# Nanobody edits against a Methylocystaceae metal-binding protein

The target was a metal-binding protein from Methylocystaceae, possibly a single domain of it, and the binder was a 122-residue nanobody.

Target sequence: MSKSDVRIVVCVSCRDAGDPDRRPGEAFLAALRARLAERALDLTADQVECLAVCKRPATIALAGQGKWTYVIGDLTPAAVDDVIDSALRFAESENGIVAWKDRPVCFRKGVVSRTPPL

Starting design: QVQLQESGGGLVQAGGSLRLSCAVSGSISDFILVGWYRQAPGKQREFVASITRKGRTYYRDSVKGRFTISRDNAKNTVYLQMNSLKPEDTAVYYCNALGPSESSSGTLEDYWGQGTQVTVSS

A model of the two together, with the target as the first chain:
Amino acid sequence: MSKSDVRIVVCVSCRDAGDPDRRPGEAFLAALRARLAERALDLTADQVECLAVCKRPATIALAGQGKWTYVIGDLTPAAVDDVIDSALRFAESENGIVAWKDRPVCFRKGVVSRTPPL
Amino acid sequence: QVQLQESGGGLVQAGGSLRLSCAVSGSISDFILVGWYRQAPGKQREFVASITRKGRTYYRDSVKGRFTISRDNAKNTVYLQMNSLKPEDTAVYYCNALGPSESSSGTLEDYWGQGTQVTVSS
């Protein structure tokens, strides 16, 4: 199968606190998709109109079948490779839990929540 | 100081095979992705194949089934076995590694080799 079941879900609706006409998630999603395409990675980048974390844009969810779901905030386009690293480590983990010492920076301080698999 | 050194390029007839090697200074396990790009004259550099720390592989569609990427952690080397070569595979092949930046703690950086020429004659 060519596609991973890991999803990077990007909130595109939250506005920048300093510029309410800007939506940081749109810029982040565009940068993420370009980088994924460049490397032919099989990580899915979806969008959603809200993850309810509008005080910390850009915000994503890392999700996958049978895995804990993580919501990560405070992302900029400069963090795209860190998010890819996080998603690859998340994909390699059967239940999505990544040991603290193995987490990229965005997957440490930026984590808003985690939710057990259903 | 990260250094990548390619070898194994050359001239080959269509249908032939070549094996490229990339020696990585330090520990190859420090990189999240290691792989190969290529650039033909007048074209943009394009992705060929990559391999993760745990051995998951990715290929551009046009090389799937013909090229195989592998790694040897003990030798800090990544390999690209290229079979059933076609004239359109002619390019300079660059080793690439994505991993921790030497100049900025907590960031990632792409590292590149100098490239090795692969020429496939018809």

The site spanned two helical stretches of the target, one bearing R35, E38 and R39, the other D81, D82, D85, L88, R89 and E92. Loop residues, including A40, L41, D42, A78 and A79, bordered them. Numbering runs sequentially along each chain and follows no antibody scheme.

Every structure and outcome here was computed, and none was measured. Each candidate was made from the best design so far and compared with it.

## 1. N96→L

N96→L sent predicted binding sharply downward. The binder's N96, in CDR3, had hydrogen-bonded to target R39, and with leucine there the complex could not be modelled reliably. Leucine's side chain cannot accept a hydrogen bond, so the arginine probably lost a needed polar partner.

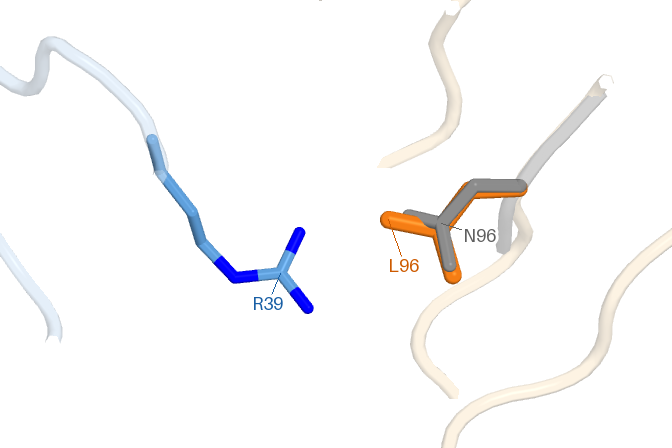
N96→L near target R39, overlaid on the earlier pose, with the old side chain gray, the new one orange and target residues blue. Dashes in these pictures mark polar contacts in a single prediction; the text counts only contacts that most of the models share.

## 2. T107→Y

Carrying T107→Y, the modelled complex appeared more stable than the best design so far. The CDR3 threonine had made no consistent contact, whereas tyrosine lay against target A78 and A79. The binder's neighbouring L108 also gained a backbone hydrogen bond to target D82 and packing against D85. The ring plausibly covered the small alanines and steadied the loop. Y107 was carried forward.

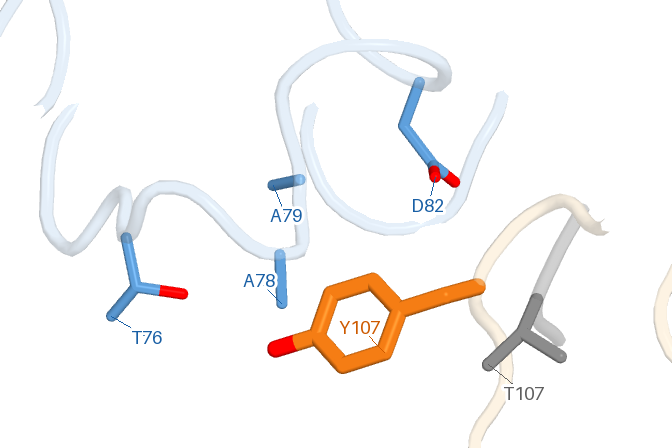
T107→Y with target T76, A78, A79 and D82.

## 3. Y58→L + Y107→T

Y58→L + Y107→T greatly hindered predicted binding. In CDR2, Y58 had rested on target L41 and hydrogen-bonded to D42, while Y107 had covered A78 and A79. No dependable pose emerged. Returning to threonine undid the previous gain, and losing the ring at 58 may have added to the cost, but that edit was not tested alone.

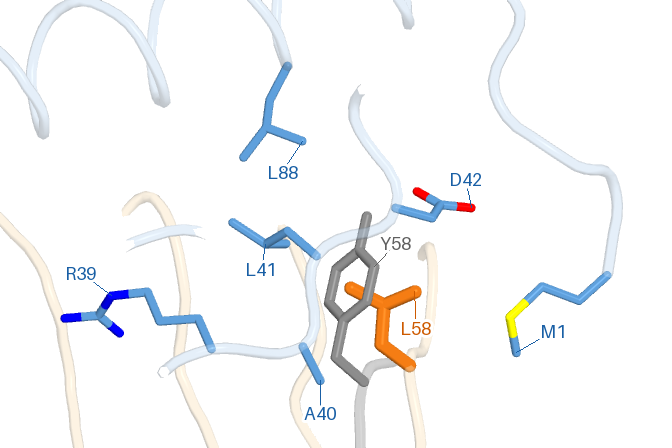
Y58→L with target M1, R39, A40, L41, D42 and L88.

## 4. I32→F + Y107→M

The binder bearing I32→F + Y107→M was predicted to engage the target far less tightly. I32, in CDR1, had sat against target D85, and Y107 against the alanine pair. The new pose was uncertain. Added bulk at 32 or the loss of a flat ring at 107 could each have contributed.

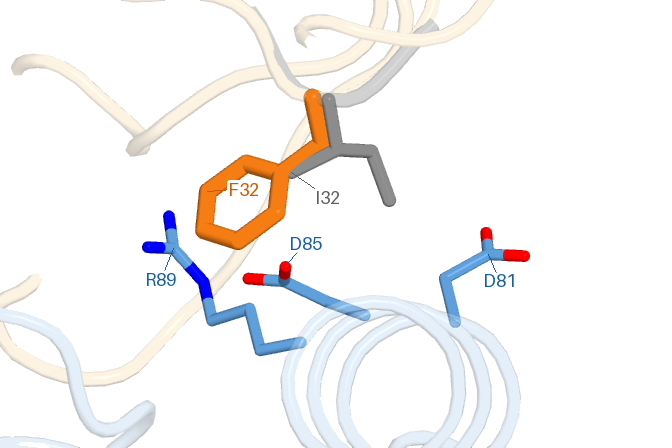
I32→F overlaid on the earlier pose, with target D81, D85 and R89.

## 5. Y107→K

With Y107→K, predicted binding moved downward. Lysine found no stable partner where tyrosine had met target A78 and A79. The binder's L108 also lost its backbone hydrogen bond to D82 and its contact with D85. Despite the nearby aspartates, a flexible positive side chain seemed a poor substitute for a ring.

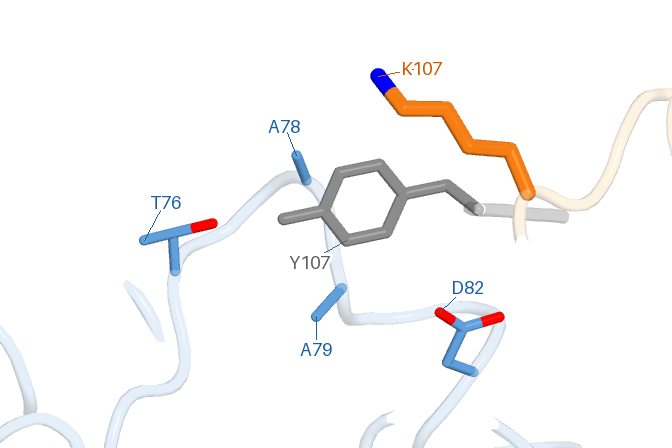
Y107→K with target T76, A78, A79 and D82.

## 6. G106→F

Carrying G106→F, the complex appeared much less stable in prediction. The CDR3 glycine had only grazed target D82 and V105, and the candidate had no trustworthy pose. Such faint contacts did not explain the drop. The loop may have needed glycine's backbone freedom, or lacked room for a ring.

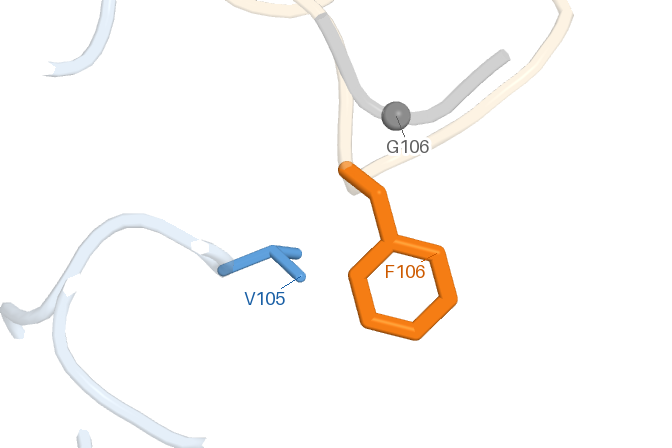
G106→F overlaid on the earlier pose, with target V105.

## 7. L33→Q

For this binder, L33→Q was a major hindrance to predicted binding. The CDR1 leucine had packed against target R39, and the glutamine variant could not be placed with confidence. An arginine's stem offers a nonpolar surface, which leucine probably matched better than a polar amide did.

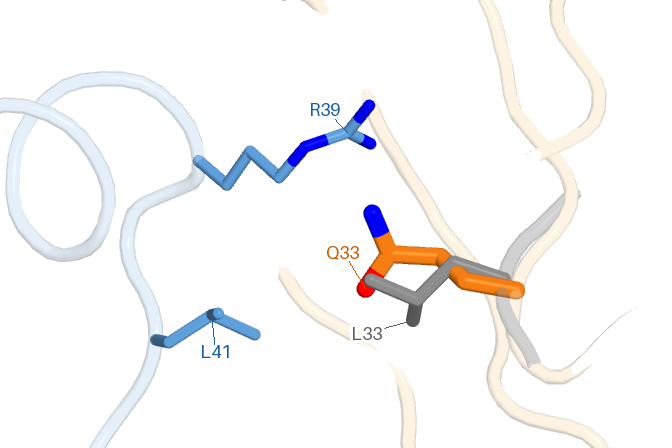
L33→Q overlaid on the earlier pose, with target R39 and L41.

## 8. T57→S + Y58→F

The binder bearing T57→S + Y58→F was predicted to engage the target more tightly. In CDR2, neither threonine nor serine at 57 made a lasting contact. F58 gave up tyrosine's hydrogen bond to target D42 but kept L41 and added A40. Nonpolar packing on this loop apparently mattered more than the hydroxyl, although neither edit could be credited alone. Both were carried forward.

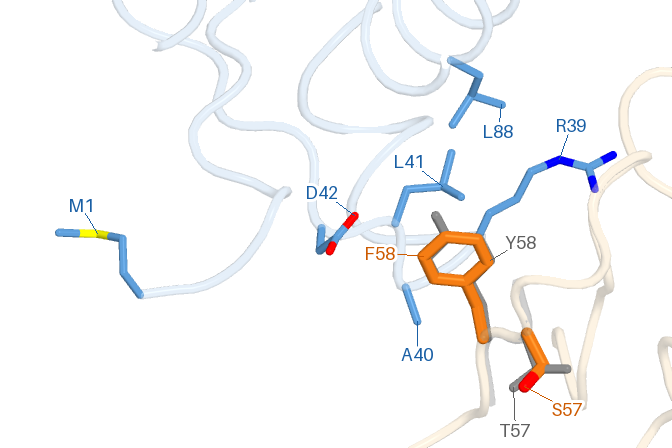
T57→S + Y58→F with target M1, R39, A40, L41, D42 and L88.

## 9. D110→E

Predicted binding fell steeply with D110→E. The CDR3 aspartate had formed salt bridges with target R35 and R39 while lying near the like-charged D81. Glutamate kept the bridges, but the pose shifted: the binder's framework Y37 left R39, and Y107 left A78 and A79. The longer side chain probably satisfied the arginines at the expense of packing elsewhere.

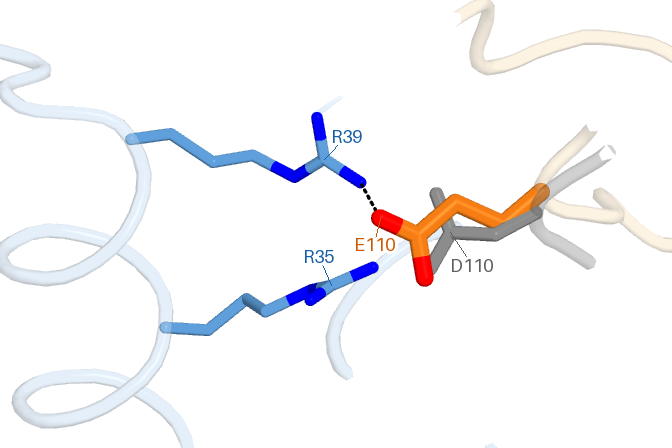
D110→E with target R35 and R39.

## 10. Y59→N

Carrying Y59→N, the modelled complex appeared about as stable as the best design so far. Both residues at this CDR2 position merely brushed target A40, so there was seemingly little to gain or lose. Y59 was retained.

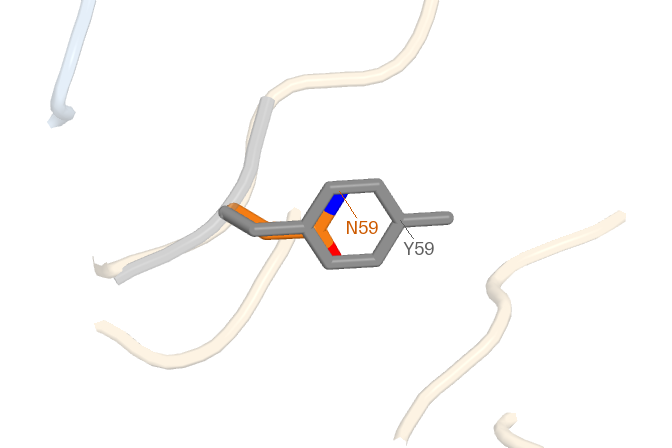
Y59→N, with no target residue near enough to be drawn.

## 11. I32→F

I32→F alone severely hindered predicted binding. Isoleucine had packed against target D85, and phenylalanine again left the pose unresolved. The ring was probably too large for the space beside this helix. This edit could therefore have been enough to account for candidate 4.

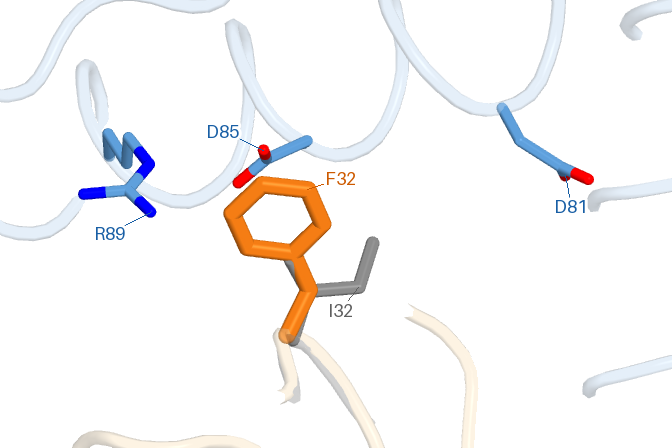
I32→F overlaid on the earlier pose, with target D81, D85 and R89.

## 12. Y107→M + L108→F

The binder bearing Y107→M + L108→F was expected to engage the target much less tightly. M107 only skimmed target A78, where tyrosine had covered both alanines. F108 still lay on D81, D82 and D85 but lacked leucine's backbone hydrogen bond to D82. Target R39 gained the binder's L98 and lost Y37. The CDR3 loop seemed less well seated, though the two edits could not be separated.

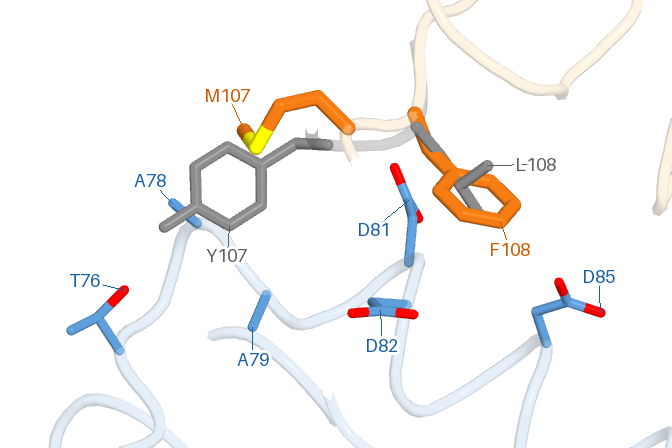
Y107→M + L108→F with target T76, A78, A79, D81, D82 and D85.

## 13. Y59→H

Y59→H moved predicted binding in no clear direction. Like tyrosine and asparagine, histidine hardly reached target A40, reinforcing the view that this position lay at the margin of the interface. Y59 stayed.

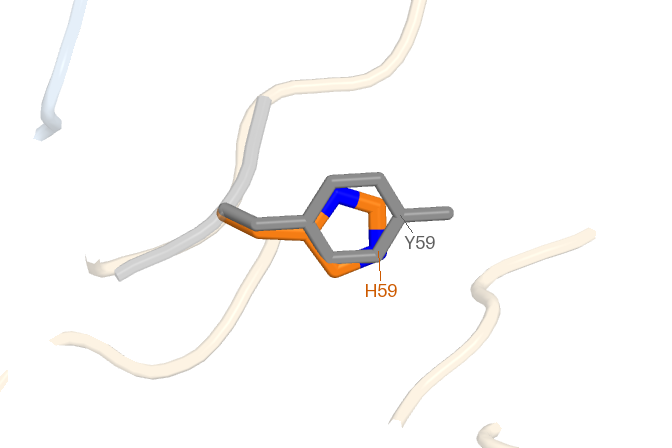
Y59→H, with no target residue within drawing range.

## 14. L108→W

Carrying L108→W, the modelled complex appeared less stable. Tryptophan still packed on target D81, D82 and D85 and hydrogen-bonded to D82. The binder's Y37 gained a hydrogen bond to R39, L98 met R39 and T52 met L88, but Y107 lost A79. The contacts did not fully explain the decline, though the bulky indole may have unsettled the neighbouring tyrosine.

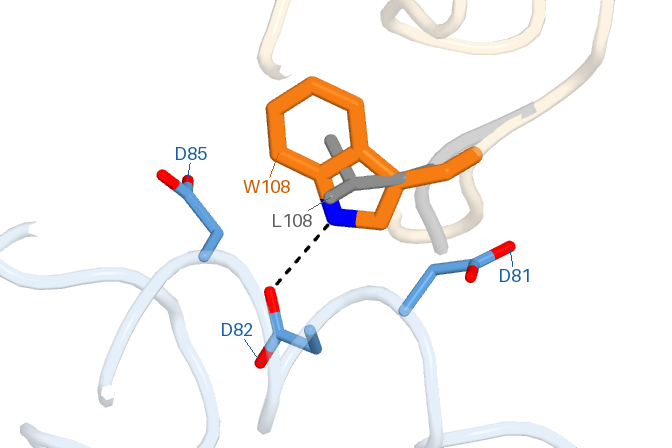
L108→W with target D81, D82 and D85.

## 15. D110→V

For this binder, D110→V strongly hindered predicted binding. Valine could not reproduce aspartate's salt bridges to target R35 and R39, and no reliable pose was found. A nonpolar group here probably left those positive charges uncompensated.

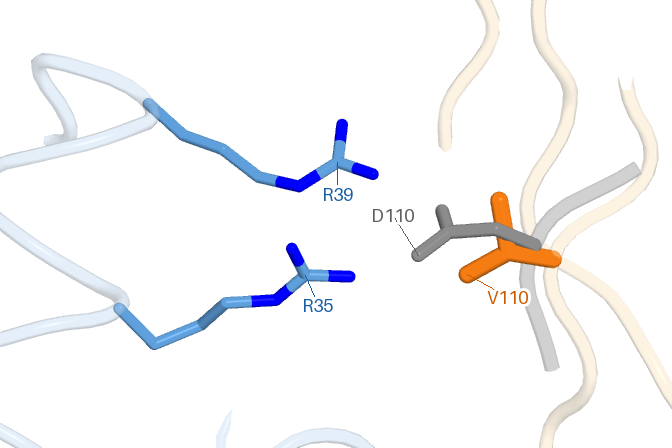
D110→V overlaid on the earlier pose, with target R35 and R39.

## 16. D110→N

The binder bearing D110→N was predicted to engage the target far more weakly, and its pose was uncertain. Asparagine kept aspartate's size but not the charge that had paired with target R35 and R39. Together with glutamate and valine, this suggested that the position needed both a negative charge and a short reach.

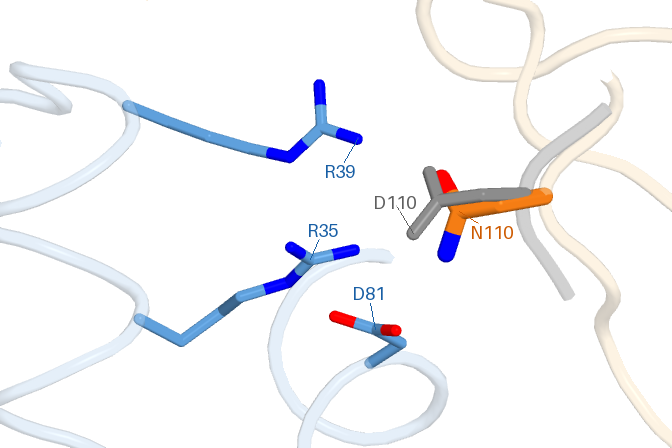
D110→N overlaid on the earlier pose, with target R35, R39 and D81.

## 17. R56→E

R56→E took predicted binding downward. The CDR2 arginine had formed a salt bridge with target D42, although it also lay near the positive K3. The candidate adopted a different pose, in which E56 paired with target R22. Repulsion from D42 may have disfavored the original arrangement, and the new bridge apparently did not compensate.

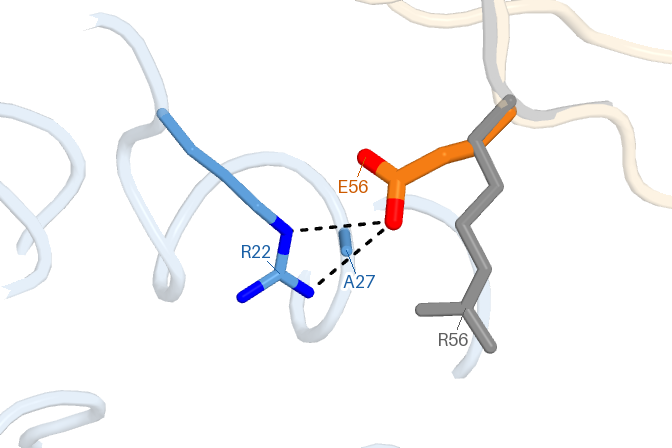
R56→E with target R22 and A27, the old binder overlaid on the new pose.

## 18. L33→I + F58→L

Carrying L33→I + F58→L, the modelled complex appeared far less stable. I33 lost leucine's packing on target R39 and only grazed L41 and L88, while L58 touched D42 in place of A40 and L41. The pose shifted. The binder's I32 moved from D85 to E92, R53 bridged to E92, K54 neared the like-charged K67, and Y37 lost E38. Shape seemed to matter beyond hydrophobicity, but either edit could have been responsible.

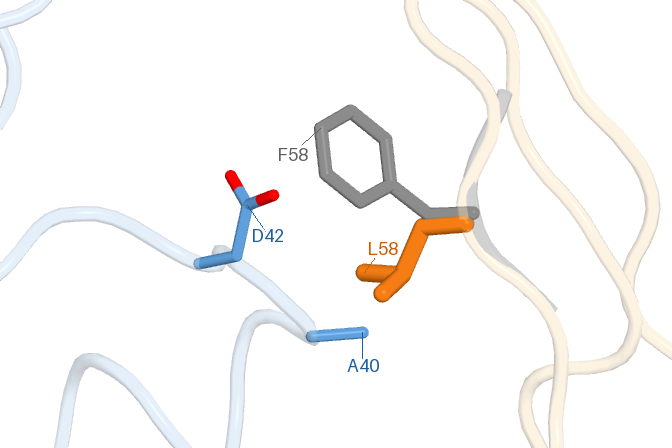
F58→L with target A40 and D42, the old binder overlaid on the new pose.

## 19. R53→Y

For this binder, R53→Y helped predicted binding. The CDR2 arginine had formed a salt bridge with target D85 but sat close to the positive R89. Tyrosine instead packed against R89 and E92. The binder's I32 gained L88 and R89, and L98 gained R39. Removing the repulsion and laying a ring over long side chains probably outweighed the lost bridge. Y53 was kept.

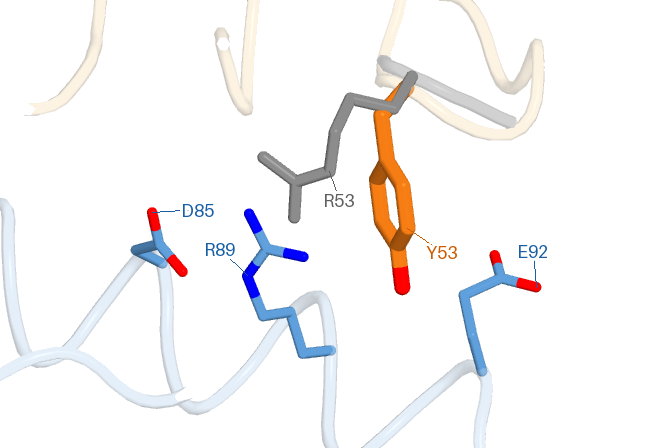
R53→Y with target D85, R89 and E92.

## The best design

Candidate 19 was the best overall, carrying R53→Y + T57→S + Y58→F + T107→Y. Its interface was modelled with confidence, and its predicted binding was far better than that of the starting design.

Final design: QVQLQESGGGLVQAGGSLRLSCAVSGSISDFILVGWYRQAPGKQREFVASITYKGRSFYRDSVKGRFTISRDNAKNTVYLQMNSLKPEDTAVYYCNALGPSESSSGYLEDYWGQGTQVTVSS

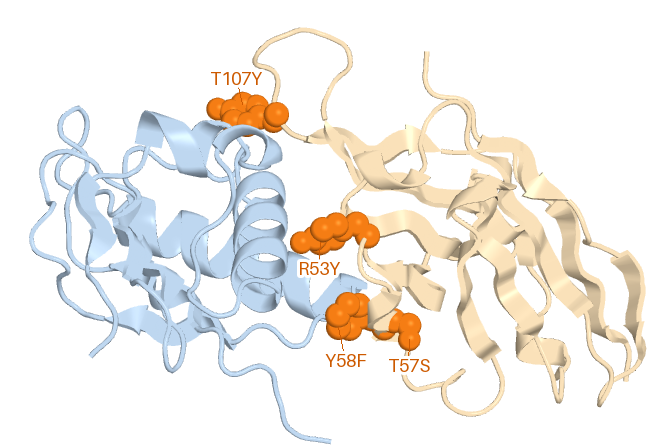
The final complex, with the target pale blue, the binder pale orange and side chains that differ from the start as orange spheres.

## What the target wants from a binder

The predictions favored a precise fit around target R35 and R39: a short acid at binder position 110, a hydrogen-bonding amide at 96 and leucine at 33. Framework Y37 and F47 also covered E38 and R39, though neither was varied.

Aromatic rings were favored at three binder positions: Y107 over target A78 and A79, F58 (introduced with S57) over A40 and L41, and Y53 against R89 and E92. Along the target helix from D81 to R89, the aliphatic I32 and L108 fared better than larger rings. Binder R56 suited target D42, G106 was best left small, and position 59 tolerated both replacements tried.

The predictions argued against aromatic bulk at 32, 106 or 108, against lengthening or neutralizing D110, and against reversing the charge at 56. A new or preserved salt bridge was not enough when the surrounding packing was lost.